# Minibinder variants against a flavodoxin domain-containing protein

The target is a flavodoxin domain-containing protein from Lachnospiraceae.

Target sequence: MRKAIVYASVHHGNTEKLVKRIAEECQVDLIDAVKQSDADLSSYDMIGFASRIYFSKFHQSILEFAEKNLPVDKKIFLICTYGGSANYKTIEQILDKRHASVVGNHVKY

Starting minibinder: VNEDGLYEHNVGLLLNDEQGNTRRFEMTVRYPSPEIADAVMARAARDFARLINDALERWERESQ

Predicted structure:
């Protein structure tokens, strides 16, 4: 099972610190959407998207990366950092167009 | 820093539950100084990594 996290981190690096530390705890490839706009995601079984929330949505680099590169029928998880409220709506709309589903289990944390 | 003189980070993770309902895990992390910020963020990362691994294990079990 192969996993990737596509992330965008442009200011204080909090999103980058978070996903890099996640990669130390589990086997996952990191893809910097700010530095690269293209990737072949077809070999990944599970794909994460991570960014800070800007103006009630994920960073534009993440939205554009997902629109361009996400294959159909992939399992997805989402990570955000935020000042006000978390908001997943815009990225979820892109995922719905590709019949991608958020993968999860019920874990009370 | 916030109004109380603390640094503050909010982090969220979105996963589905066993019924396919979306679960949101949201944390506010507060700390008094930047020198412990990395340790506090590392704790959040560890927790999210565990939740992601648990979700993957469940998905593999259910697809067999």
């Amino acid at each position: 099972m192969r996993k990737a996290i596509v992330y965008a981190s442009v200011h204080h690096g909090n999103t980058e610190k978070l996903v890099k530390r996640i990669a130390e705890e589990c086997q996952v490839d990191l893809i910097d959407a700010v530095k690269q706009s293209d990737a072949d995601l077809s070999s990944y079984d599970m794909i994460g998207f991570a960014s800070r929330i800007y103006f009630s949505k994920f960073h534009q680099s993440i939205l554009e990366f997902a629109e361009k590169n996400l294959p159909v029928d992939k399992k997805i998880f989402l990570i955000c950092t935020y000042g006000g409220s978390a908001n997943y709506k815009t990225i979820e709309q892109i995922l719905d167009k590709r019949h991608a589903s958020v993968v999860g289990n019920h874990v009370k944390y | 820093v916030n109004e109380d003189g603390l640094y503050e980070h909010n982090v969220g993770l979105l996963l589905n539950d066993e019924q396919g309902n979306t679960r949101r895990f949201e944390m506010t992390v507060r700390y008094p100084s930047p020198e412990i910020a990395d340790a506090v963020m590392a704790r959040a990362a560890r927790d999210f990594a565990r939740l992601i691994n648990d979700a993957l294990e469940r998905w593999e079990r259910e697809s067999q």

All structures and binding effects here are computed estimates that would need confirming by experiment.

## G12Y and L56S

With G12Y in the binder's first strand and L56S in its helix, predicted binding is essentially unchanged. Tyr12 keeps glycine's backbone hydrogen bond to target Cys80 and adds packing against Cys80, Tyr82 and Tyr88. It also hydrogen-bonds to Tyr82, while binder Glu26 stops doing so. Ser56 gives up most of leucine's contact with target Met1, Lys3 and Met46. A gain may cancel a loss, or neither swap may matter much. The starting design remains the template, the best design so far on which each variant is built.

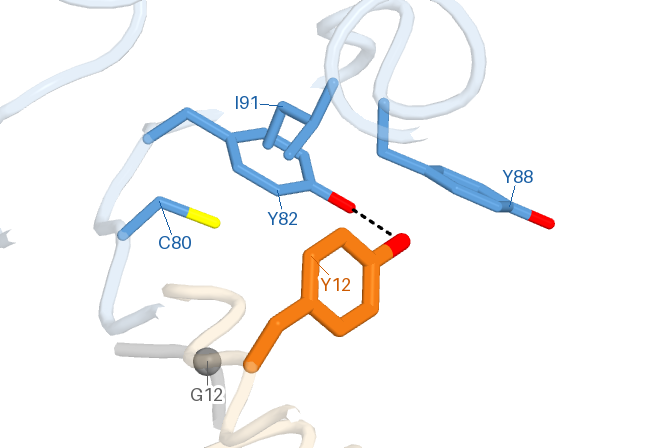
G12Y beside target Cys80, Tyr82 and Tyr88, with the old side chain gray, the new one orange and target residues blue. Only one of the repeated predictions is pictured each time, with dashes for its possible hydrogen bonds; a bond that most other predictions lack is treated as absent in the text.

## A49W

The helix swap A49W is computed to be unfavorable. Alanine rests against target Ile22 and Glu25, whereas tryptophan meets Ile22 and Cys26. The binder shifts, and its Leu13 loses contact with target Ile79. The large ring probably cannot fit without displacing the helix, and the template keeps Ala49.

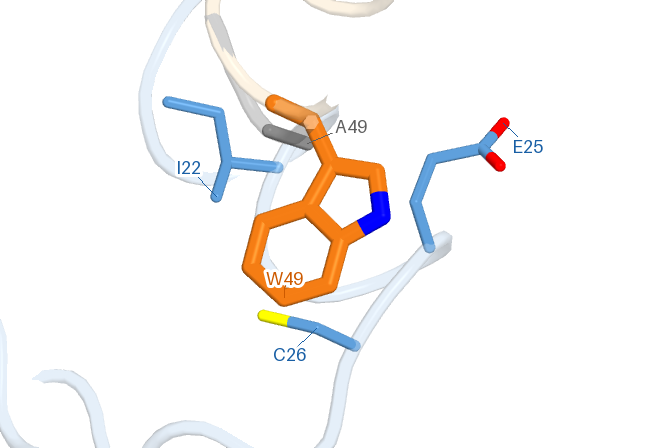
A49W with target Ile22, Glu25 and Cys26.

## V11F and N16I

Combining V11F and N16I in the first strand makes the modelled interaction stronger. Phe11 retains valine's contact with target Leu18 and also reaches Thr81. Where Asn16 hydrogen-bonds to the backbone of target Val102, Ile16 forms a backbone hydrogen bond with Ile76 and lies against Ile76, Leu78 and Val102. Binder Glu18 also gains a salt bridge to target Lys75.

Isoleucine suits both a strand and nonpolar surroundings, which may explain the longer strand pairing, but this variant cannot divide the credit. Both swaps enter the template.

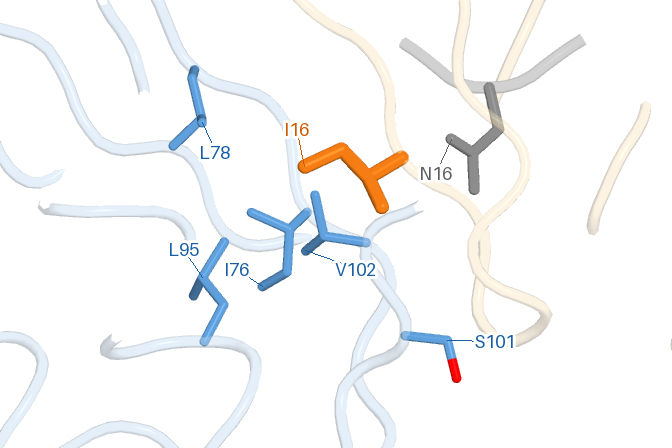
N16I near target Ile76, Leu78 and Val102, with the old binder laid onto the new pose.

## E26W

Predicted binding is about the same after E26W in the second strand. Glutamate only grazes target Tyr82 and Ala86, while tryptophan spreads across Tyr82, Ile91, Glu92 and Leu95. However, the binder moves, and its Leu13 and Leu14 lose interactions with target Tyr88. Those losses may offset the added packing. The swap is not kept.

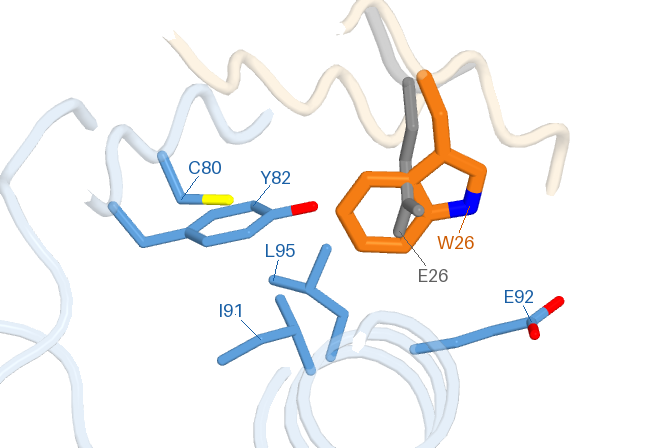
E26W near target Tyr82, Ile91, Glu92 and Leu95, with the old binder overlaid on the new pose.

## R24K

R24K, also in the second strand, is roughly neutral by the score. Arginine leans on target Tyr88 and His106; lysine keeps the positive charge but hardly reaches Tyr88. That packing seems to contribute little, and the template stays as it is.

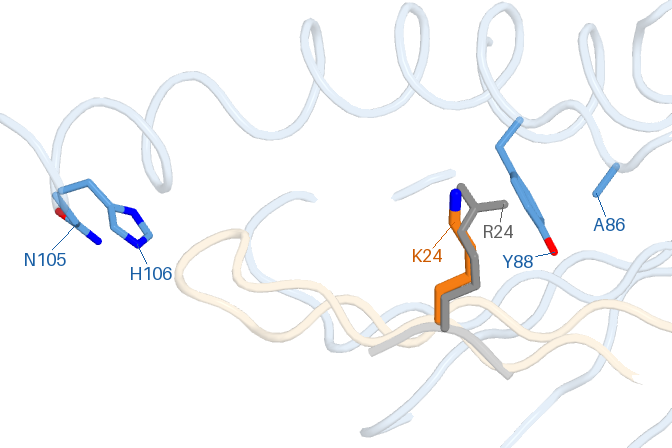
R24K with target Ala86, Tyr88, Asn105 and His106.

## F48M

The calculation favors F48M in the helix. Phenylalanine contacts target Leu18 and Ile79, and methionine keeps only Leu18, so the local contacts alone do not explain the gain. Elsewhere, binder Glu18 settles against target Asp73 and Lys74, and binder Ala45 trades target Arg21 for Leu18. A flexible nonpolar side chain may let the binder seat itself better than a rigid ring does. Met48 is carried forward.

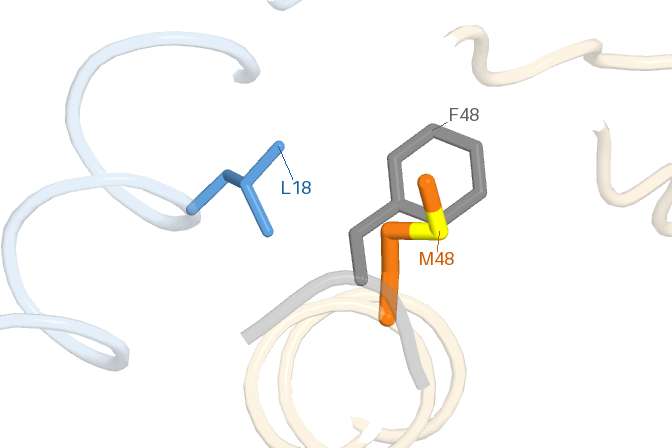
F48M beside target Leu18, with the old binder laid onto the new pose.

## A49T and L56A

Together, the helix swaps A49T and L56A leave predicted binding about unchanged. Position 49 exchanges target Arg21 and Ile22 for Glu25 and Cys26, and position 56 exchanges target Lys3 and Phe77 for Met1 and Met46. The helix appears to find comparable alternative packing, although the separate effects are unknown. Neither swap is kept.

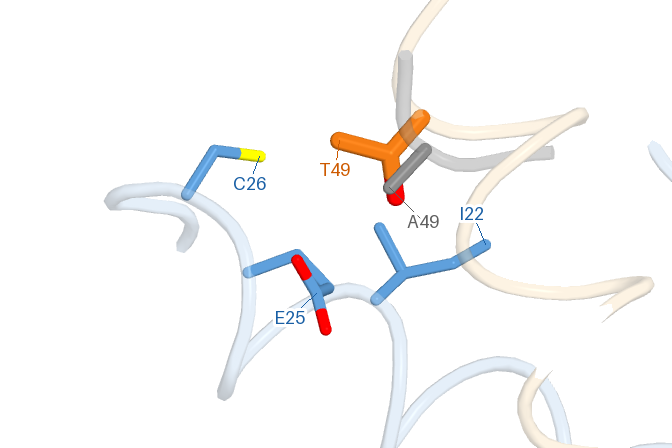
A49T near target Ile22, Glu25 and Cys26, with the old binder overlaid on the new pose.

## S63N

S63N, at the end of the helix, reduces predicted binding. Serine hydrogen-bonds to target Lys75, while asparagine finds no lasting partner on the target. Both are polar, but the longer amide presumably cannot reproduce the geometry of the small hydroxyl group. Ser63 stays.

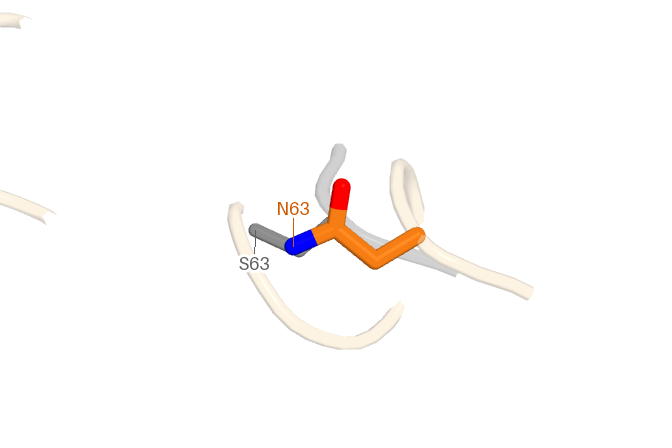
S63N with the old binder laid onto the new pose and no target residue close enough to draw.

## I16N

Returning to asparagine in the first strand with I16N makes the modelled interaction much weaker. Isoleucine's backbone hydrogen bond to target Ile76 and its contact with Leu78 disappear, and asparagine bonds to the Val102 backbone instead. The pose changes, drawing binder Glu18 away from target Asp73 and Lys74. Because Phe11 is still present, this variant shows that Ile16 matters in its own right, and the template retains it.

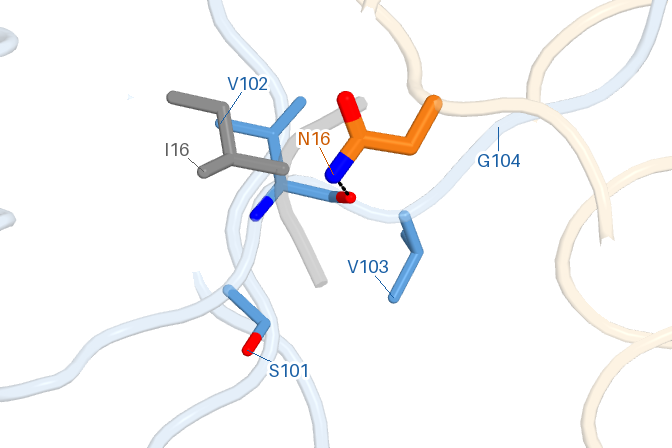
I16N near target Val102, Val103 and Gly104, with the old binder overlaid on the new pose.

## I16T

At the same position, I16T is strongly disfavored by the calculation. The binder shifts, and threonine only brushes target Ile76, without the backbone hydrogen bond or the Leu78 contact. Threonine is beta-branched like isoleucine, so a preference for strands seems insufficient. Taken with I16N, this suggests that a sizeable nonpolar side chain holds this end of the strand in place. Ile16 stays.

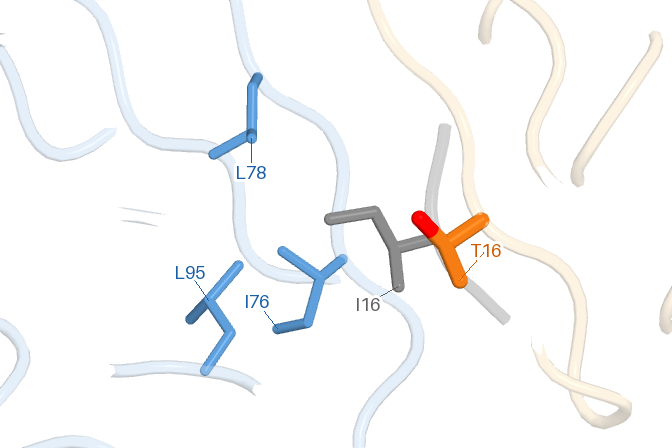
I16T with target Ile76, Leu78 and Leu95.

## N53R

Predicted binding is improved by N53R in the helix. Asparagine touches only target Cys26. Arginine preserves that contact, runs alongside Glu25 and forms a salt bridge with it. With the rest of the interface undisturbed, the likely cause is a positive side chain long enough to reach the acidic group. Arg53 joins the template.

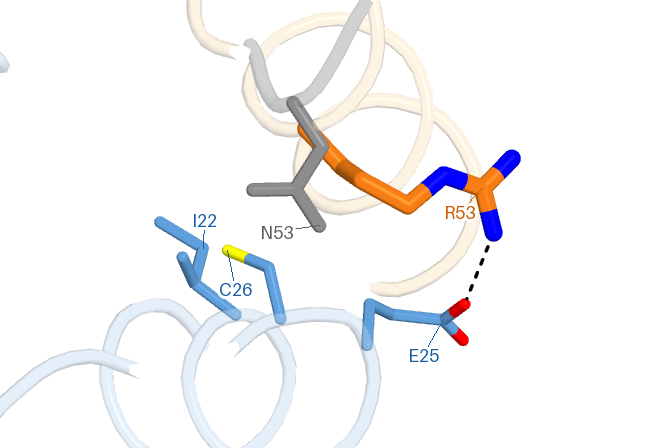
N53R with target Ile22, Glu25 and Cys26.

## I52L

The neighboring helix swap I52L is inferior by the score. Isoleucine sits against target Ile22 and Ile79, and leucine keeps both while adding Phe77, so the contacts do not account for the decline. Isoleucine's branching may simply fit this space better. The template keeps it.

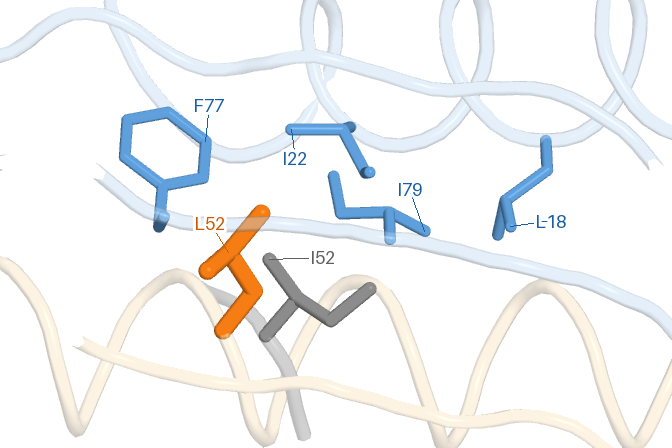
I52L among target Leu18, Ile22, Phe77 and Ile79.

## M48F and W59L

With M48F and W59L together in the helix, the modelled interaction gets weaker. Position 48 touches target Leu18 either way. Trp59 spans target Met46, Lys75 and Ile76, but leucine reaches only Met46. Binder Ile16 also loses target Leu78, and binder Glu18 loses Asp73 and Lys74. Either swap could contribute, and neither is carried forward.

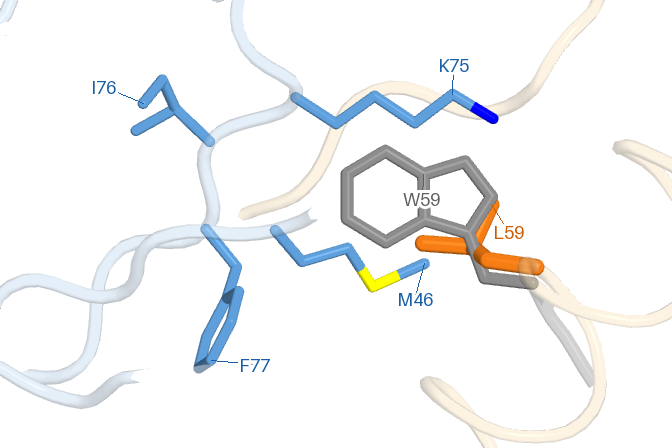
W59L in the double variant, with target Met46, Lys75, Ile76 and Phe77.

## I52R

I52R in the helix is computed to be highly unfavorable. The prediction yields no reliable placement of the binder, so arginine's contacts cannot be assigned. Isoleucine faces the nonpolar target residues Ile22 and Ile79, where a long, charged side chain would probably be both crowded and cut off from water. Ile52 remains.

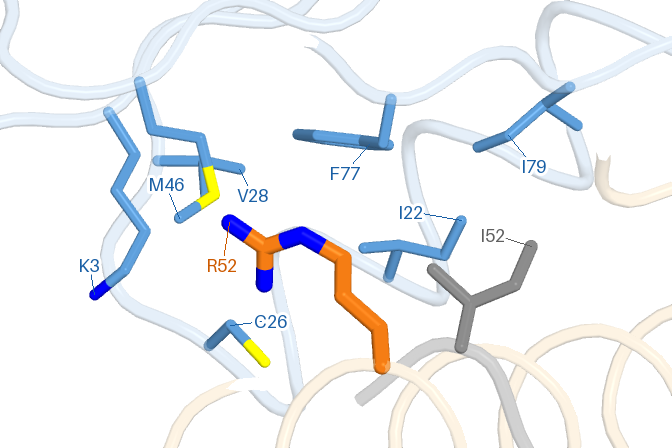
I52R with target residues including Ile22, Met46, Phe77 and Ile79.

## L15F

L15F in the first strand greatly reduces predicted binding. Leucine makes only glancing contact with target Ile76 and Phe77. Phenylalanine presses against Phe77, but the binder moves, and its Ile16 loses both the backbone hydrogen bond to target Ile76 and the packing with Leu78. The ring appears to pry apart the neighboring strand pairing, and the template keeps Leu15.

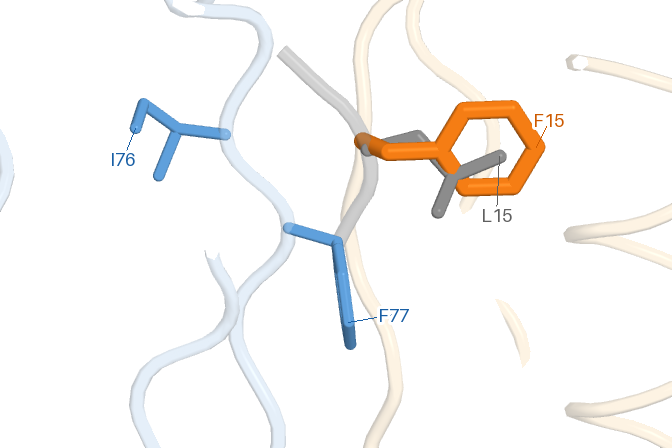
L15F beside target Ile76 and Phe77.

## W59L

On its own, the helix swap W59L is far inferior by the score. Leucine still touches target Met46 and Lys75 but no longer Ile76. As in the double variant, binder Ile16 loses target Leu78, and binder Glu18 loses Asp73 and Lys74. The broad tryptophan ring therefore seems to brace this whole end of the interface. The contacts do not show why the penalty is milder alongside M48F. Trp59 stays.

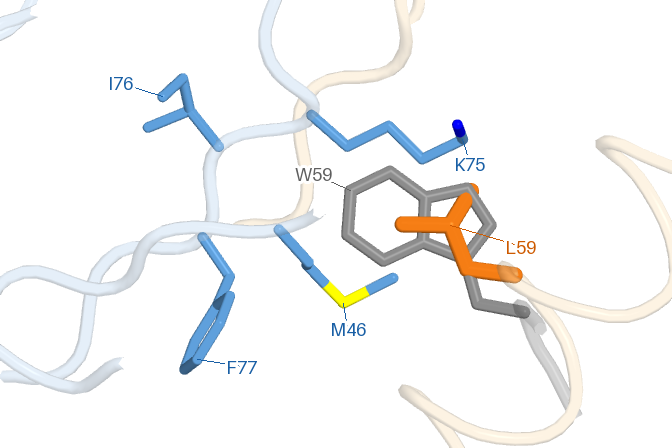
W59L alone, with target Met46, Lys75, Ile76 and Phe77.

## A45N

The helix swap A45N is computed to be favorable. Alanine scarcely reaches target Leu18 and Arg21, whereas asparagine rests against Leu18 and hydrogen-bonds to Asn14. Binder Arg24 also regains contact with target Tyr88. The amide plausibly fills spare room while finding a polar partner, and Asn45 is kept.

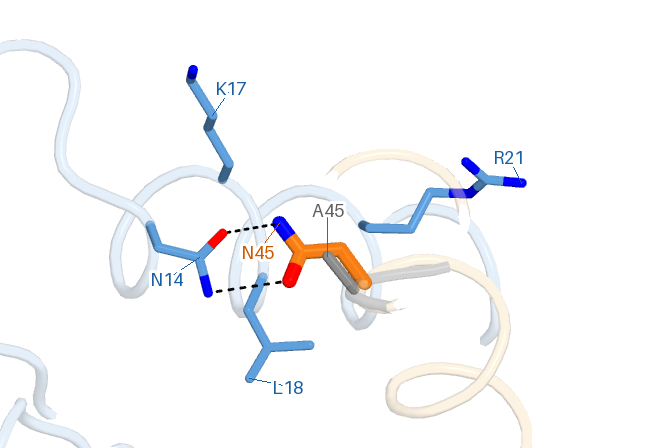
A45N with target Asn14, Lys17, Leu18 and Arg21.

## The design with V11F, N16I, A45N, F48M and N53R

This last template ranks highest in the series. Its predicted binding is greatly improved over the starting design, and its interface is modelled with confidence.

Final sequence: VNEDGLYEHNFGLLLIDEQGNTRRFEMTVRYPSPEIADAVMARANRDMARLIRDALERWERESQ

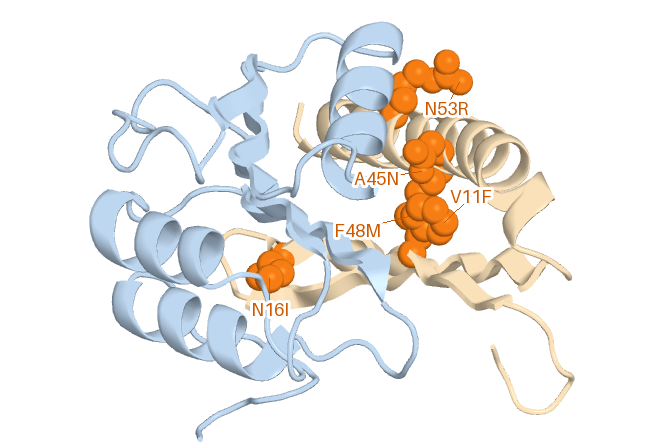
The final complex, with the target pale blue, the binder pale orange and side chains that differ from the start as orange spheres.

## What this target wants from a binder

The predictions favor a strand that extends the target's sheet, with binder positions 10, 12, 14 and 16 making backbone hydrogen bonds to target Tyr82, Cys80, Leu78 and Ile76. At position 16, nonpolar isoleucine is strongly preferred to asparagine or threonine. Binder Phe11 contacts target Leu18 and Thr81, though its own contribution is untested.

Along the binder helix, they favor flexible methionine at 48 against target Leu18, isoleucine at 52 against Ile22 and Ile79, and a broad tryptophan at 59 over Met46, Lys75 and Ile76. Polar side chains help where they reach a partner, as binder Asn45 does with target Asn14 and binder Arg53 with target Glu25. Serine is preferred to asparagine at 63, although its hydrogen bond is not among the final contacts.

The predictions disfavor arginine or even leucine at 52, shrinking Trp59 to leucine, and bulky rings at 15 or 49 that move the binder. Added aromatic packing at 26, or at 12 together with L56S, brings no net computed gain. New contacts appear most useful when they leave the strand pairing and the nonpolar core intact.